Replacements in a minibinder against a NIPSNAP protein

The target was a NIPSNAP protein from Propionibacteriales, possibly a single domain of it.

Target sequence: MFFRCDRYVVVDGKADAFTAFFTRHVLPVREKYGARLVGRWQTEDEVEVLVIWAYESRQAAEEADRLVEQDPATAEARAFLERYLEPICVEQAQLPLYSTVPLGQTALRGLAFR

Starting binder: MSSEEIAELMQKILEAILRHGALLDSGKKISEKQFKKMKRALEEAIEAAKILEKRYKPGKEYEGYSMEELREILESNLAELKETYKEQNS

Here is the predicted structure of the unmutated complex.
Amino acid sequence: MFFRCDRYVVVDGKADAFTAFFTRHVLPVREKYGARLVGRWQTEDEVEVLVIWAYESRQAAEEADRLVEQDPATAEARAFLERYLEPICVEQAQLPLYSTVPLGQTALRGLAFR
Amino acid sequence: MSSEEIAELMQKILEAILRHGALLDSGKKISEKQFKKMKRALEEAIEAAKILEKRYKPGKEYEGYSMEELREILESNLAELKETYKEQNS
Repeated sequence: MFFRCDRYVVVDGKADAFTAFFTRHVLPVREKYGARLVGRWQTEDEVEVLVIWAYESRQAAEEADRLVEQDPATAEARAFLERYLEPICVEQAQLPLYSTVPLGQTALRGLAFR
Repeated sequence: MSSEEIAELMQKILEAILRHGALLDSGKKISEKQFKKMKRALEEAIEAAKILEKRYKPGKEYEGYSMEELREILESNLAELKETYKEQNS
């Protein structure tokens, strides 16, 4: 099991625009290529968003990144940002979280995804 | 709080859930060393979840687990570990 932690700092007043962008352009294409959402959270002031993704392996995550980059939905997302307001986010961090648990069926049993 | 600090707290939570599942699914008797190590990991993960629960709320269009739900899973896992170990040694 391999996890990825995405942290976004959103432009003040743009939290609803970020949520719409994430829901329309990020979540569906990530799920299409095998990402599973552990959760999406925000601070009370809505300026910071935390997202955790799960993948079967590091190799699966790397392949998913490649396929996401090639998907026409990614080009659509870039066109959306160019048209509506490129600076929806002022900062983004993407950090890998490594599991020491060997790949197998037991790793998936620990988390039930909705 | 830095992105690295947040990621470290999340890693404690997720690793404890996965290690607990792997330990219990092995079907083997839990040694005292394994029990103490897993118990400490779950206790540390519960504290990490409490920290993150104070900072983060579910998004407006909530998807996945809340930090409260992750803490509750960890607490349930700790109770299950203790009960399983007790039964194996009664």

All structures and binding effects described here were predicted by computation, and none was measured.

The first variant was E4F/E15D/D25H/Y62F. In the binder's first helix, Glu15 had hydrogen-bonded to target Ser99 and Thr100, and Asp25 had formed a salt bridge with target Arg109. Binder Glu4 and Tyr62 had only brushed the target. The set was predicted to be tolerated, without gain, so the starting design remained the running best. Asp15 still bonded to target Thr100 and Phe62 met target Arg40, while His25 lost the salt bridge, which suggested that this bridge was dispensable or compensated.

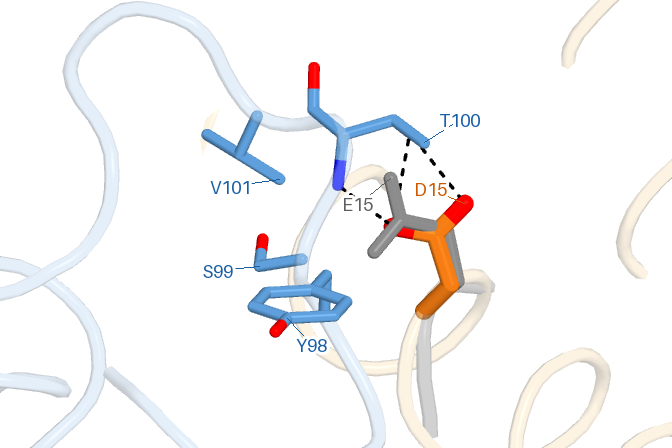
E15D near target Ser99 and Thr100, with the old side chain in gray, the new one in orange and target residues in blue. These views use one predicted model apiece and draw its polar contacts as dashes; the discussion ignores those that don't recur across predictions.

M10L/D25N changed binder Met10, which lay against Ile52 in a target strand, along with Asp25. Predicted affinity decreased. Leu10 reached target Cys5 and Leu97 as well, and Asn25 kept only a hydrogen bond to target Arg109. Since His25 had been tolerated, a poorer fit at position 10 was plausible, though the contacts did not show one.

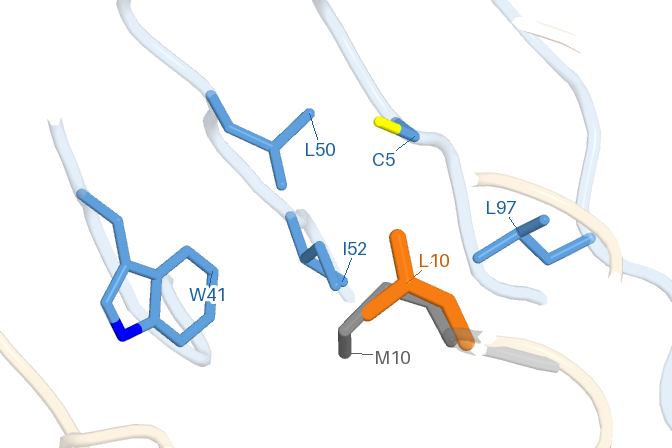
M10L among target Cys5, Ile52 and Leu97.

E15Q/L18F/E61R replaced binder Glu15, Leu18, which nestled among target Met1, Phe3, Val101 and Ala107, and Glu61, a loop residue whose backbone bonded to target Arg40. This variant was less likely to bind, by the model. Phe18 kept similar company, but Gln15 and Arg61 lost their hydrogen bonds. The target's Ser99 and Thr100 hydroxyls may have preferred a charged acceptor.

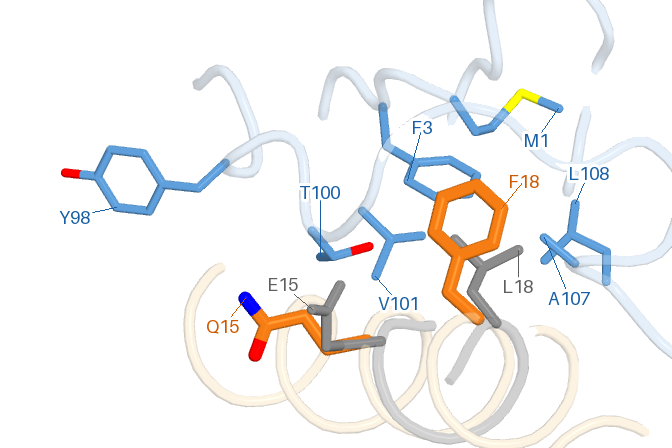
L18F and E15Q near target Phe3, Thr100 and Val101.

E15T/L18A/K57L/K60G again changed Glu15 and Leu18. In the binder's loop, Lys57 had paired backbones with target Gln42, and Lys60 had formed salt bridges with target Asp16 and Glu46. Computed binding went down. Leu57 preserved the pairing, but Thr15, Ala18 and Gly60 made little or no contact, so the shorter side chains probably gave up too much of the interface.

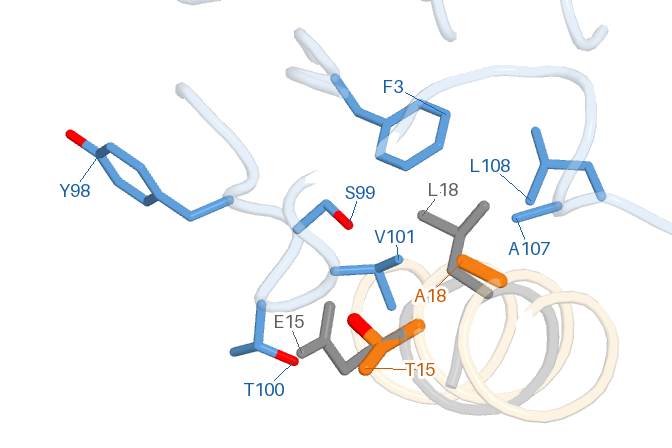
L18A and E15T near target Ser99, Thr100 and Val101.

M10V/L14N/E15N/E61A altered binder Met10, Glu15 and Glu61, together with Leu14, which rested on target Phe3. The result was expected to be a weaker binder. Val10 gained neighbors and Ala61 made little contact. Asn15 lost the hydrogen bonds, and Asn14 set a polar amide against an aromatic ring, either of which could have been costly.

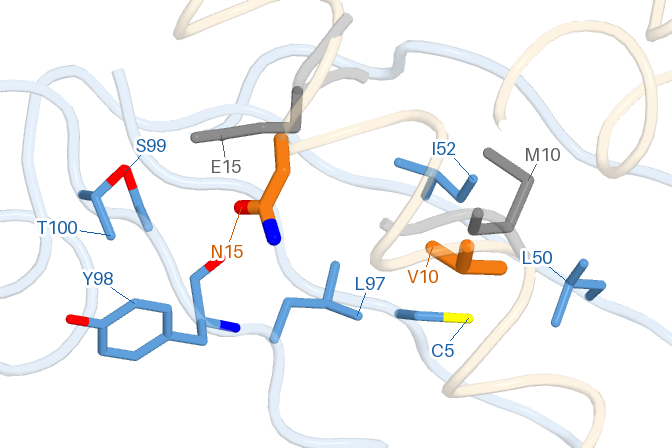
E15N and M10V, with target Ile52, Leu97, Ser99 and Thr100.

G59A/E63K lay wholly in the binder's loop. Gly59 had paired backbones with target Arg40, and Glu63 had grazed the target around Leu37. Predicted affinity increased, and this became the running best. Ala59 kept the pairing and added contact along target Arg40, Trp41 and Gln42, while the Lys63 backbone bonded to target Arg114. The added methyl group may have filled a gap and steadied the loop, though its effect was not isolated.

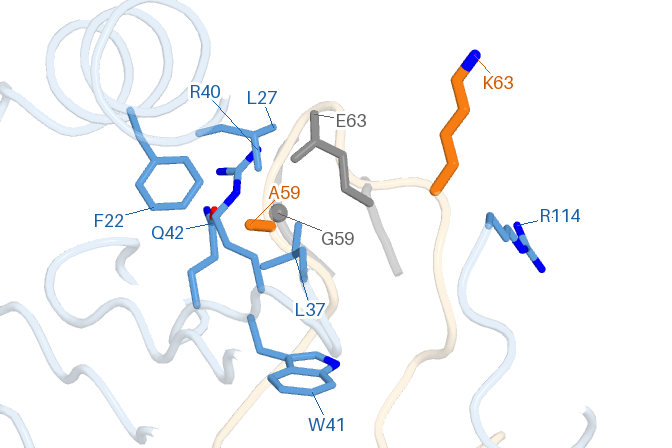
G59A and E63K near target Arg40, Trp41, Gln42 and Arg114.

H20N/G21S/K60P/Y62N followed on that design. Binder His20 had no lasting contact, and Gly21 only skimmed target Thr106 and Ala107. Binder Lys60 had its salt bridges and backbone bonds, and Tyr62 now lay along target Leu37, Gly39 and Arg40. The combination was predicted to be advantageous and was carried forward. Ser21 bonded to the backbone of target Arg109, and Asn62 to that of target Arg40. Pro60 gave up the salt bridges but kept a backbone bond. Small polar groups probably suited the exposed target backbone, and proline may have stiffened the loop.

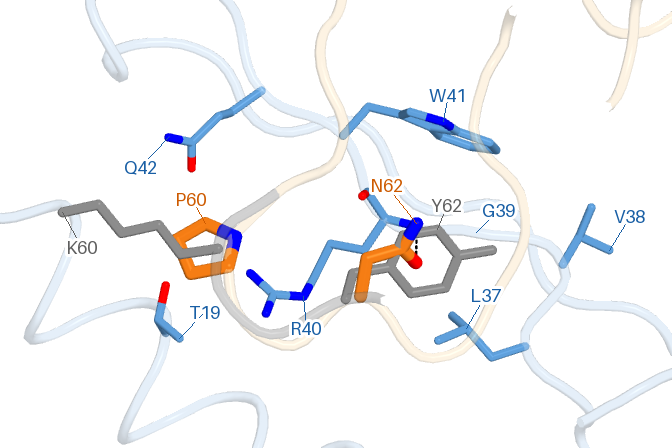
Y62N and K60P beside target Gly39, Arg40 and Trp41.

S21Q/S66F/E80D replaced the new Ser21, binder Ser66 at the fringe of target Trp41, and Glu80, which formed a salt bridge with target Arg109 from the binder's third helix. Computed binding fell. Phe66 stayed peripheral, Gln21 lost the backbone bond, and Asp80 lost contact. Reach seemed to matter, with glutamine too long and aspartate too short.

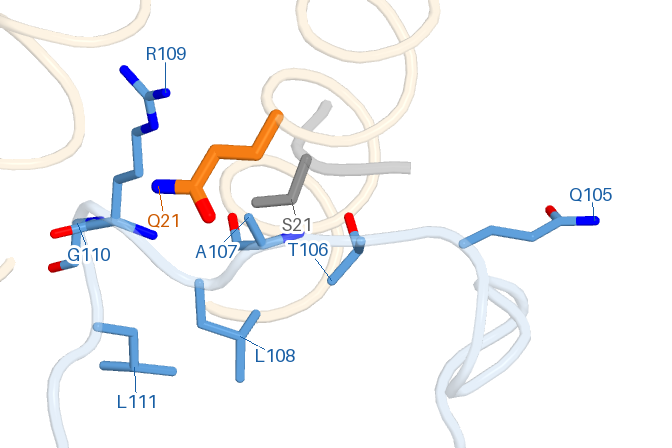
S21Q beside target Ala107, Leu108 and Arg109.

In L24M/Y56E, binder Leu24 had leaned on target Arg109. Binder Tyr56 had sat among target Trp41, Gln42, Thr43, Glu48 and Leu50, hydrogen-bonding to Glu48. The pair was predicted to be severely damaging. Met24 kept its contact, whereas Glu56 retained only target Trp41. Removing the ring and placing an acid near target Glu48 was the likelier cause.

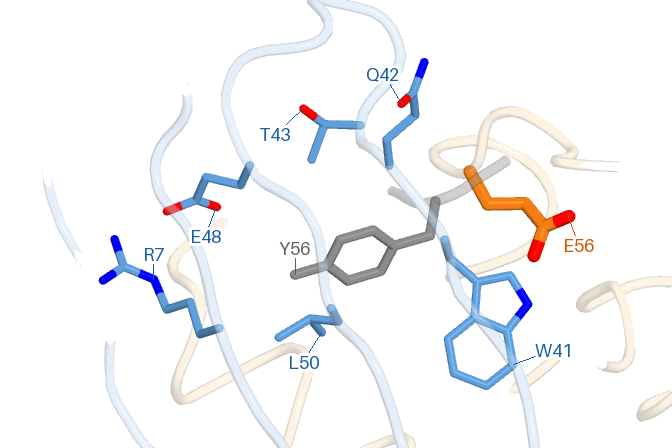
Y56E among target Trp41, Glu48 and Leu50.

S21R/K57E/Y65I/N77R changed binder Ser21 and Asn77, both bonded to the backbone of target Arg109, as well as Lys57. It also changed Tyr65, which paired backbones with target Val38 and lay against target Leu111, Ala112 and Arg114. Binding became less likely, by the model. Glu57 and Ile65 kept their backbone pairing, but Ile65 let go of the target's tail, and neither new arginine bonded to target Arg109. A looser hold on that tail could explain the decline.

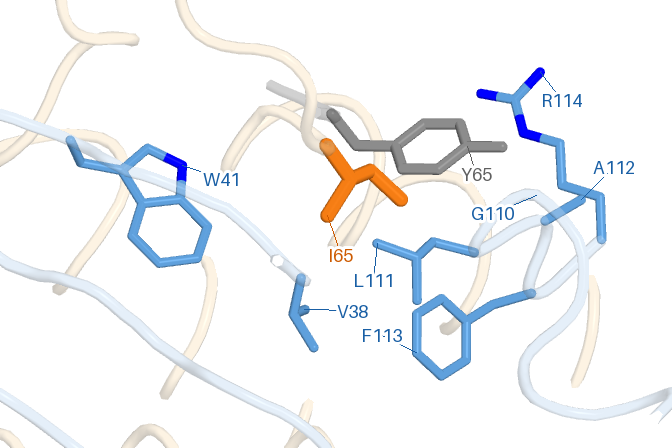
Y65I near target Val38, Trp41, Leu111 and Ala112.

Q11W/K57R/E61A came next. Binder Gln11 had touched target Leu97 and bonded to the backbone of target Tyr98. Binder Lys57 still paired with target Gln42, and Glu61 by now made only glancing contact. This variant was expected to be a stronger binder and became the running best. Trp11 kept the glutamine's contacts with a larger nonpolar surface, Arg57 added a salt bridge to target Glu44, and Ala61 settled against target Phe22. Binder Lys63 also paired with target Glu31. Better matching of charges and nonpolar surfaces probably helped, but no single replacement could be credited.

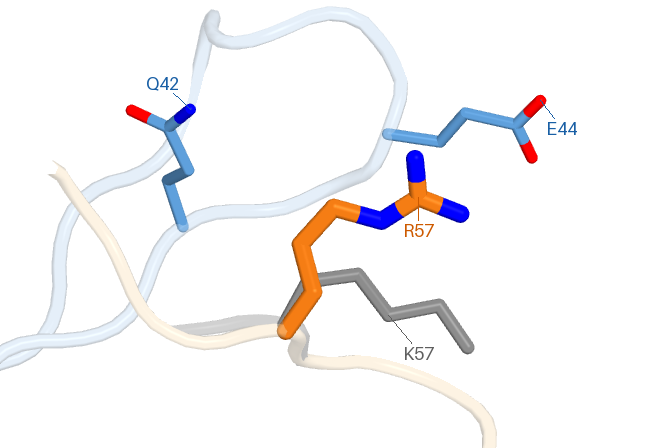
K57R beside target Gln42 and Glu44.

E4D/L24E involved binder Glu4, at the edge of target Leu95, and Leu24, against target Arg109. Predicted affinity dropped. Asp4 remained marginal, Glu24 made no lasting contact despite its complementary charge, and binder Ser21 lost its backbone bond. Position 24 apparently served better as a nonpolar support for the arginine.

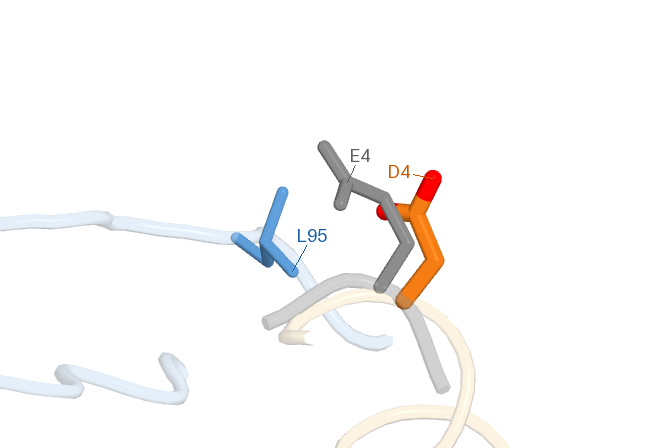
E4D near target Leu95.

I17E/A59S replaced binder Ile17, which touched target Leu108, and Ala59, on the target strand at Arg40. The change was predicted to be damaging. Both residues gained hydrogen bonds, Glu17 to the backbone of target Arg109 and Gly110, and Ser59 to target Arg40. These may not have repaid the cost of taking polar groups out of water.

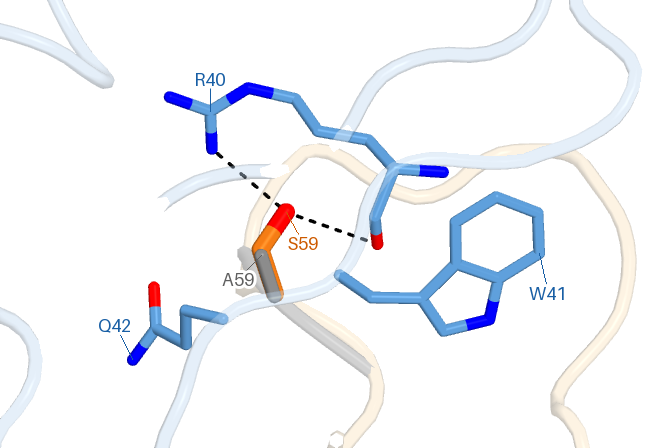
A59S beside target Arg40, Trp41 and Gln42.

M10I/W11N changed binder Met10, then against target Leu50 and Ile52, and Trp11, against target Leu97. Computed binding went down. Ile10 added target Leu97, and Asn11 bonded to the backbone of target Pro96 and Tyr98, but binder Ser3 and Ile6 lost hold of target Arg7. The smaller, branched side chains may have shifted the helix.

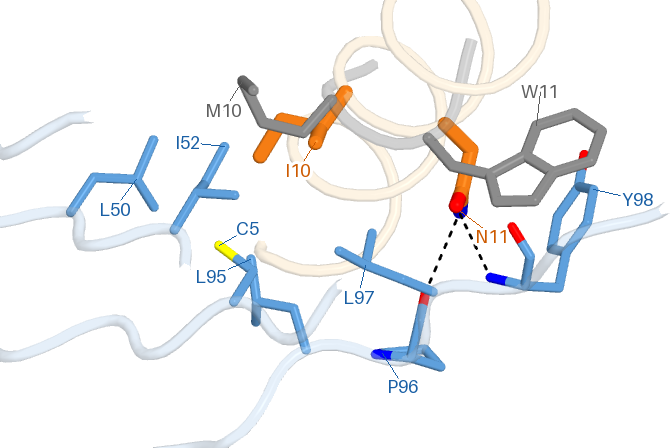
M10I and W11N near target Leu50, Ile52, Leu97 and Tyr98.

L24N/R57G/E80D altered binder Leu24 and Glu80, both partners of target Arg109, and Arg57, which engaged target Gln42 and Glu44. A much weaker binder was expected. Asn24 and Asp80 lost contact, and Gly57 lost both the salt bridge and the backbone pairing. Leucine, glutamate and arginine had all preserved that pairing, so glycine's flexibility probably contributed.

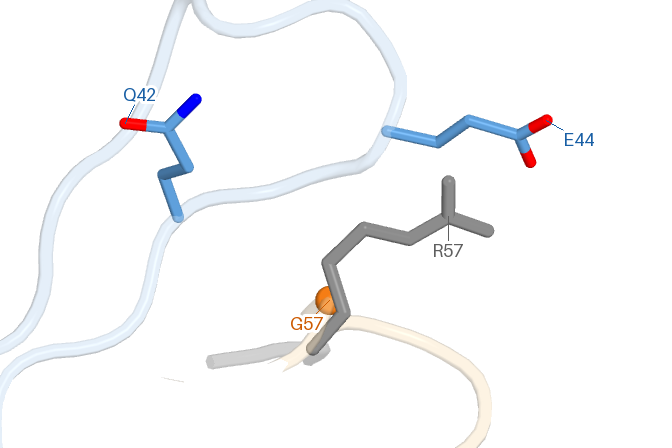
R57G near target Gln42 and Glu44.

M10Y/Y56Q/N77Y replaced binder Met10 on the target's sheet, Tyr56 beside target Trp41 and Glu48, and Asn77 at target Arg109. This variant was far less likely to bind, by the model. It could not be placed reliably on the target, so no new contacts could be read. Loss of the Tyr56 ring was again a suspect, as was crowding by the new tyrosines.

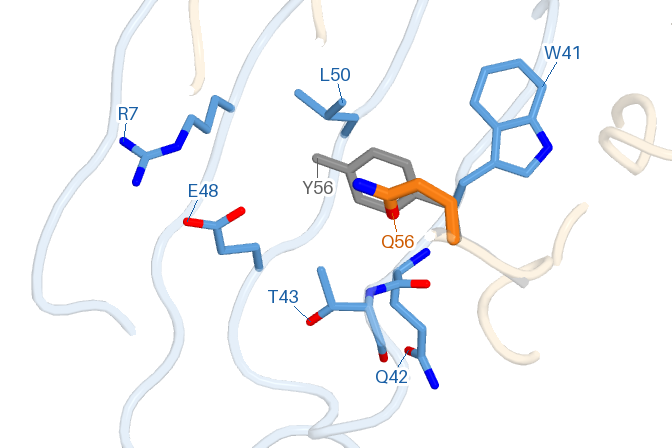
Y56Q, with target Trp41, Glu48 and Leu50.

L14S/E15M/L70A/I73T changed binder Leu14 and Glu15, at target Phe3, Ser99 and Thr100. In the binder's third helix, Leu70 had touched target Trp41, and Ile73 had touched target Gly110 and Leu111. Predicted affinity decreased sharply. Ser14 stayed by the ring, Met15 made no hydrogen bonds, Ala70 lost contact and Thr73 kept only target Gly110. Shrinking several hydrophobic side chains probably weakened the interface and perhaps the binder's core.

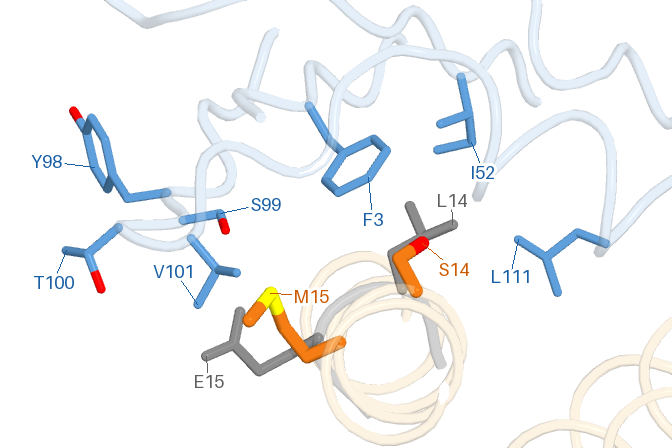
E15M and L14S near target Phe3, Ser99 and Thr100.

L24I/R55Y replaced binder Leu24 and Arg55. The latter, in the second helix, formed a salt bridge with target Glu48 but sat close to target Arg7. Computed binding was essentially unchanged, and the running best stood. Ile24 still supported target Arg109, while Tyr55 made only faint contact. Relief from repulsion may have offset the lost bridge.

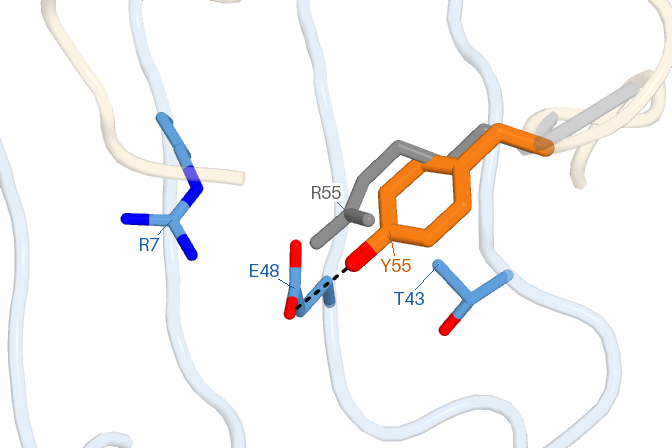
R55Y near target Arg7, Thr43 and Glu48.

In A7L/P58L, binder Ala7 had fitted against target Cys5 and Leu95, and Pro58 had only grazed the target near Trp41. The replacements were predicted to be strongly damaging. Leu7 added target Leu97 and Leu58 remained marginal, so their contacts did not explain the loss. Leucine may have wedged the helix outward, or the loop may have needed proline's rigidity.

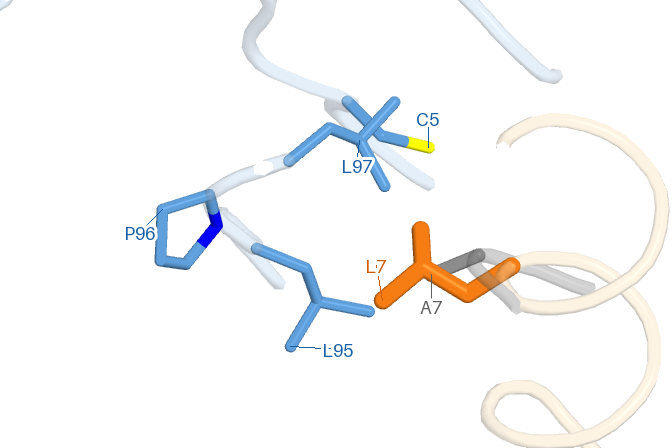
A7L among target Cys5, Leu95 and Leu97.

The best design overall carried Q11W/H20N/G21S/K57R/G59A/K60P/E61A/Y62N/E63K. It was expected to be a much stronger binder than the start, and its interface was modelled with confidence.

Final binder: MSSEEIAELMWKILEAILRNSALLDSGKKISEKQFKKMKRALEEAIEAAKILEKRYRPAPANKGYSMEELREILESNLAELKETYKEQNS

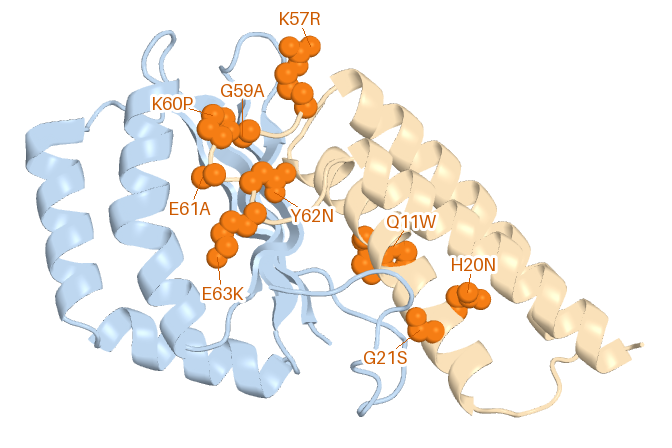
The final complex, with the target in pale blue, the binder in pale orange and side chains that differ from the start as orange spheres.

The predictions favored a first helix with close-fitting nonpolar side chains over the target's sheet and neighboring loops: binder Ala7, Met10, Trp11, Leu14, Ile17 and Leu18. They also favored an acid at binder position 15 for target Thr100. Around target Arg109, they preferred a small hydrogen-bonding residue at binder position 21, an aliphatic one at 24, asparagine at 77 and the reach of glutamate at 80.

Along the target strand from Val38 to Gln42, the predictions favored a backbone-paired binder loop with aromatic Tyr56 and Tyr65, Arg57 facing target Glu44, and compact residues at 59 to 62, backed by hydrophobic Leu70 and Ile73. Binder positions 25 and 55 looked more forgiving. Changes to avoid, all inferred from combined replacements, were losing the Tyr56 ring, glycine at 57, bulk at 7 or 21, and polar groups at the hydrophobic positions, even where they added hydrogen bonds.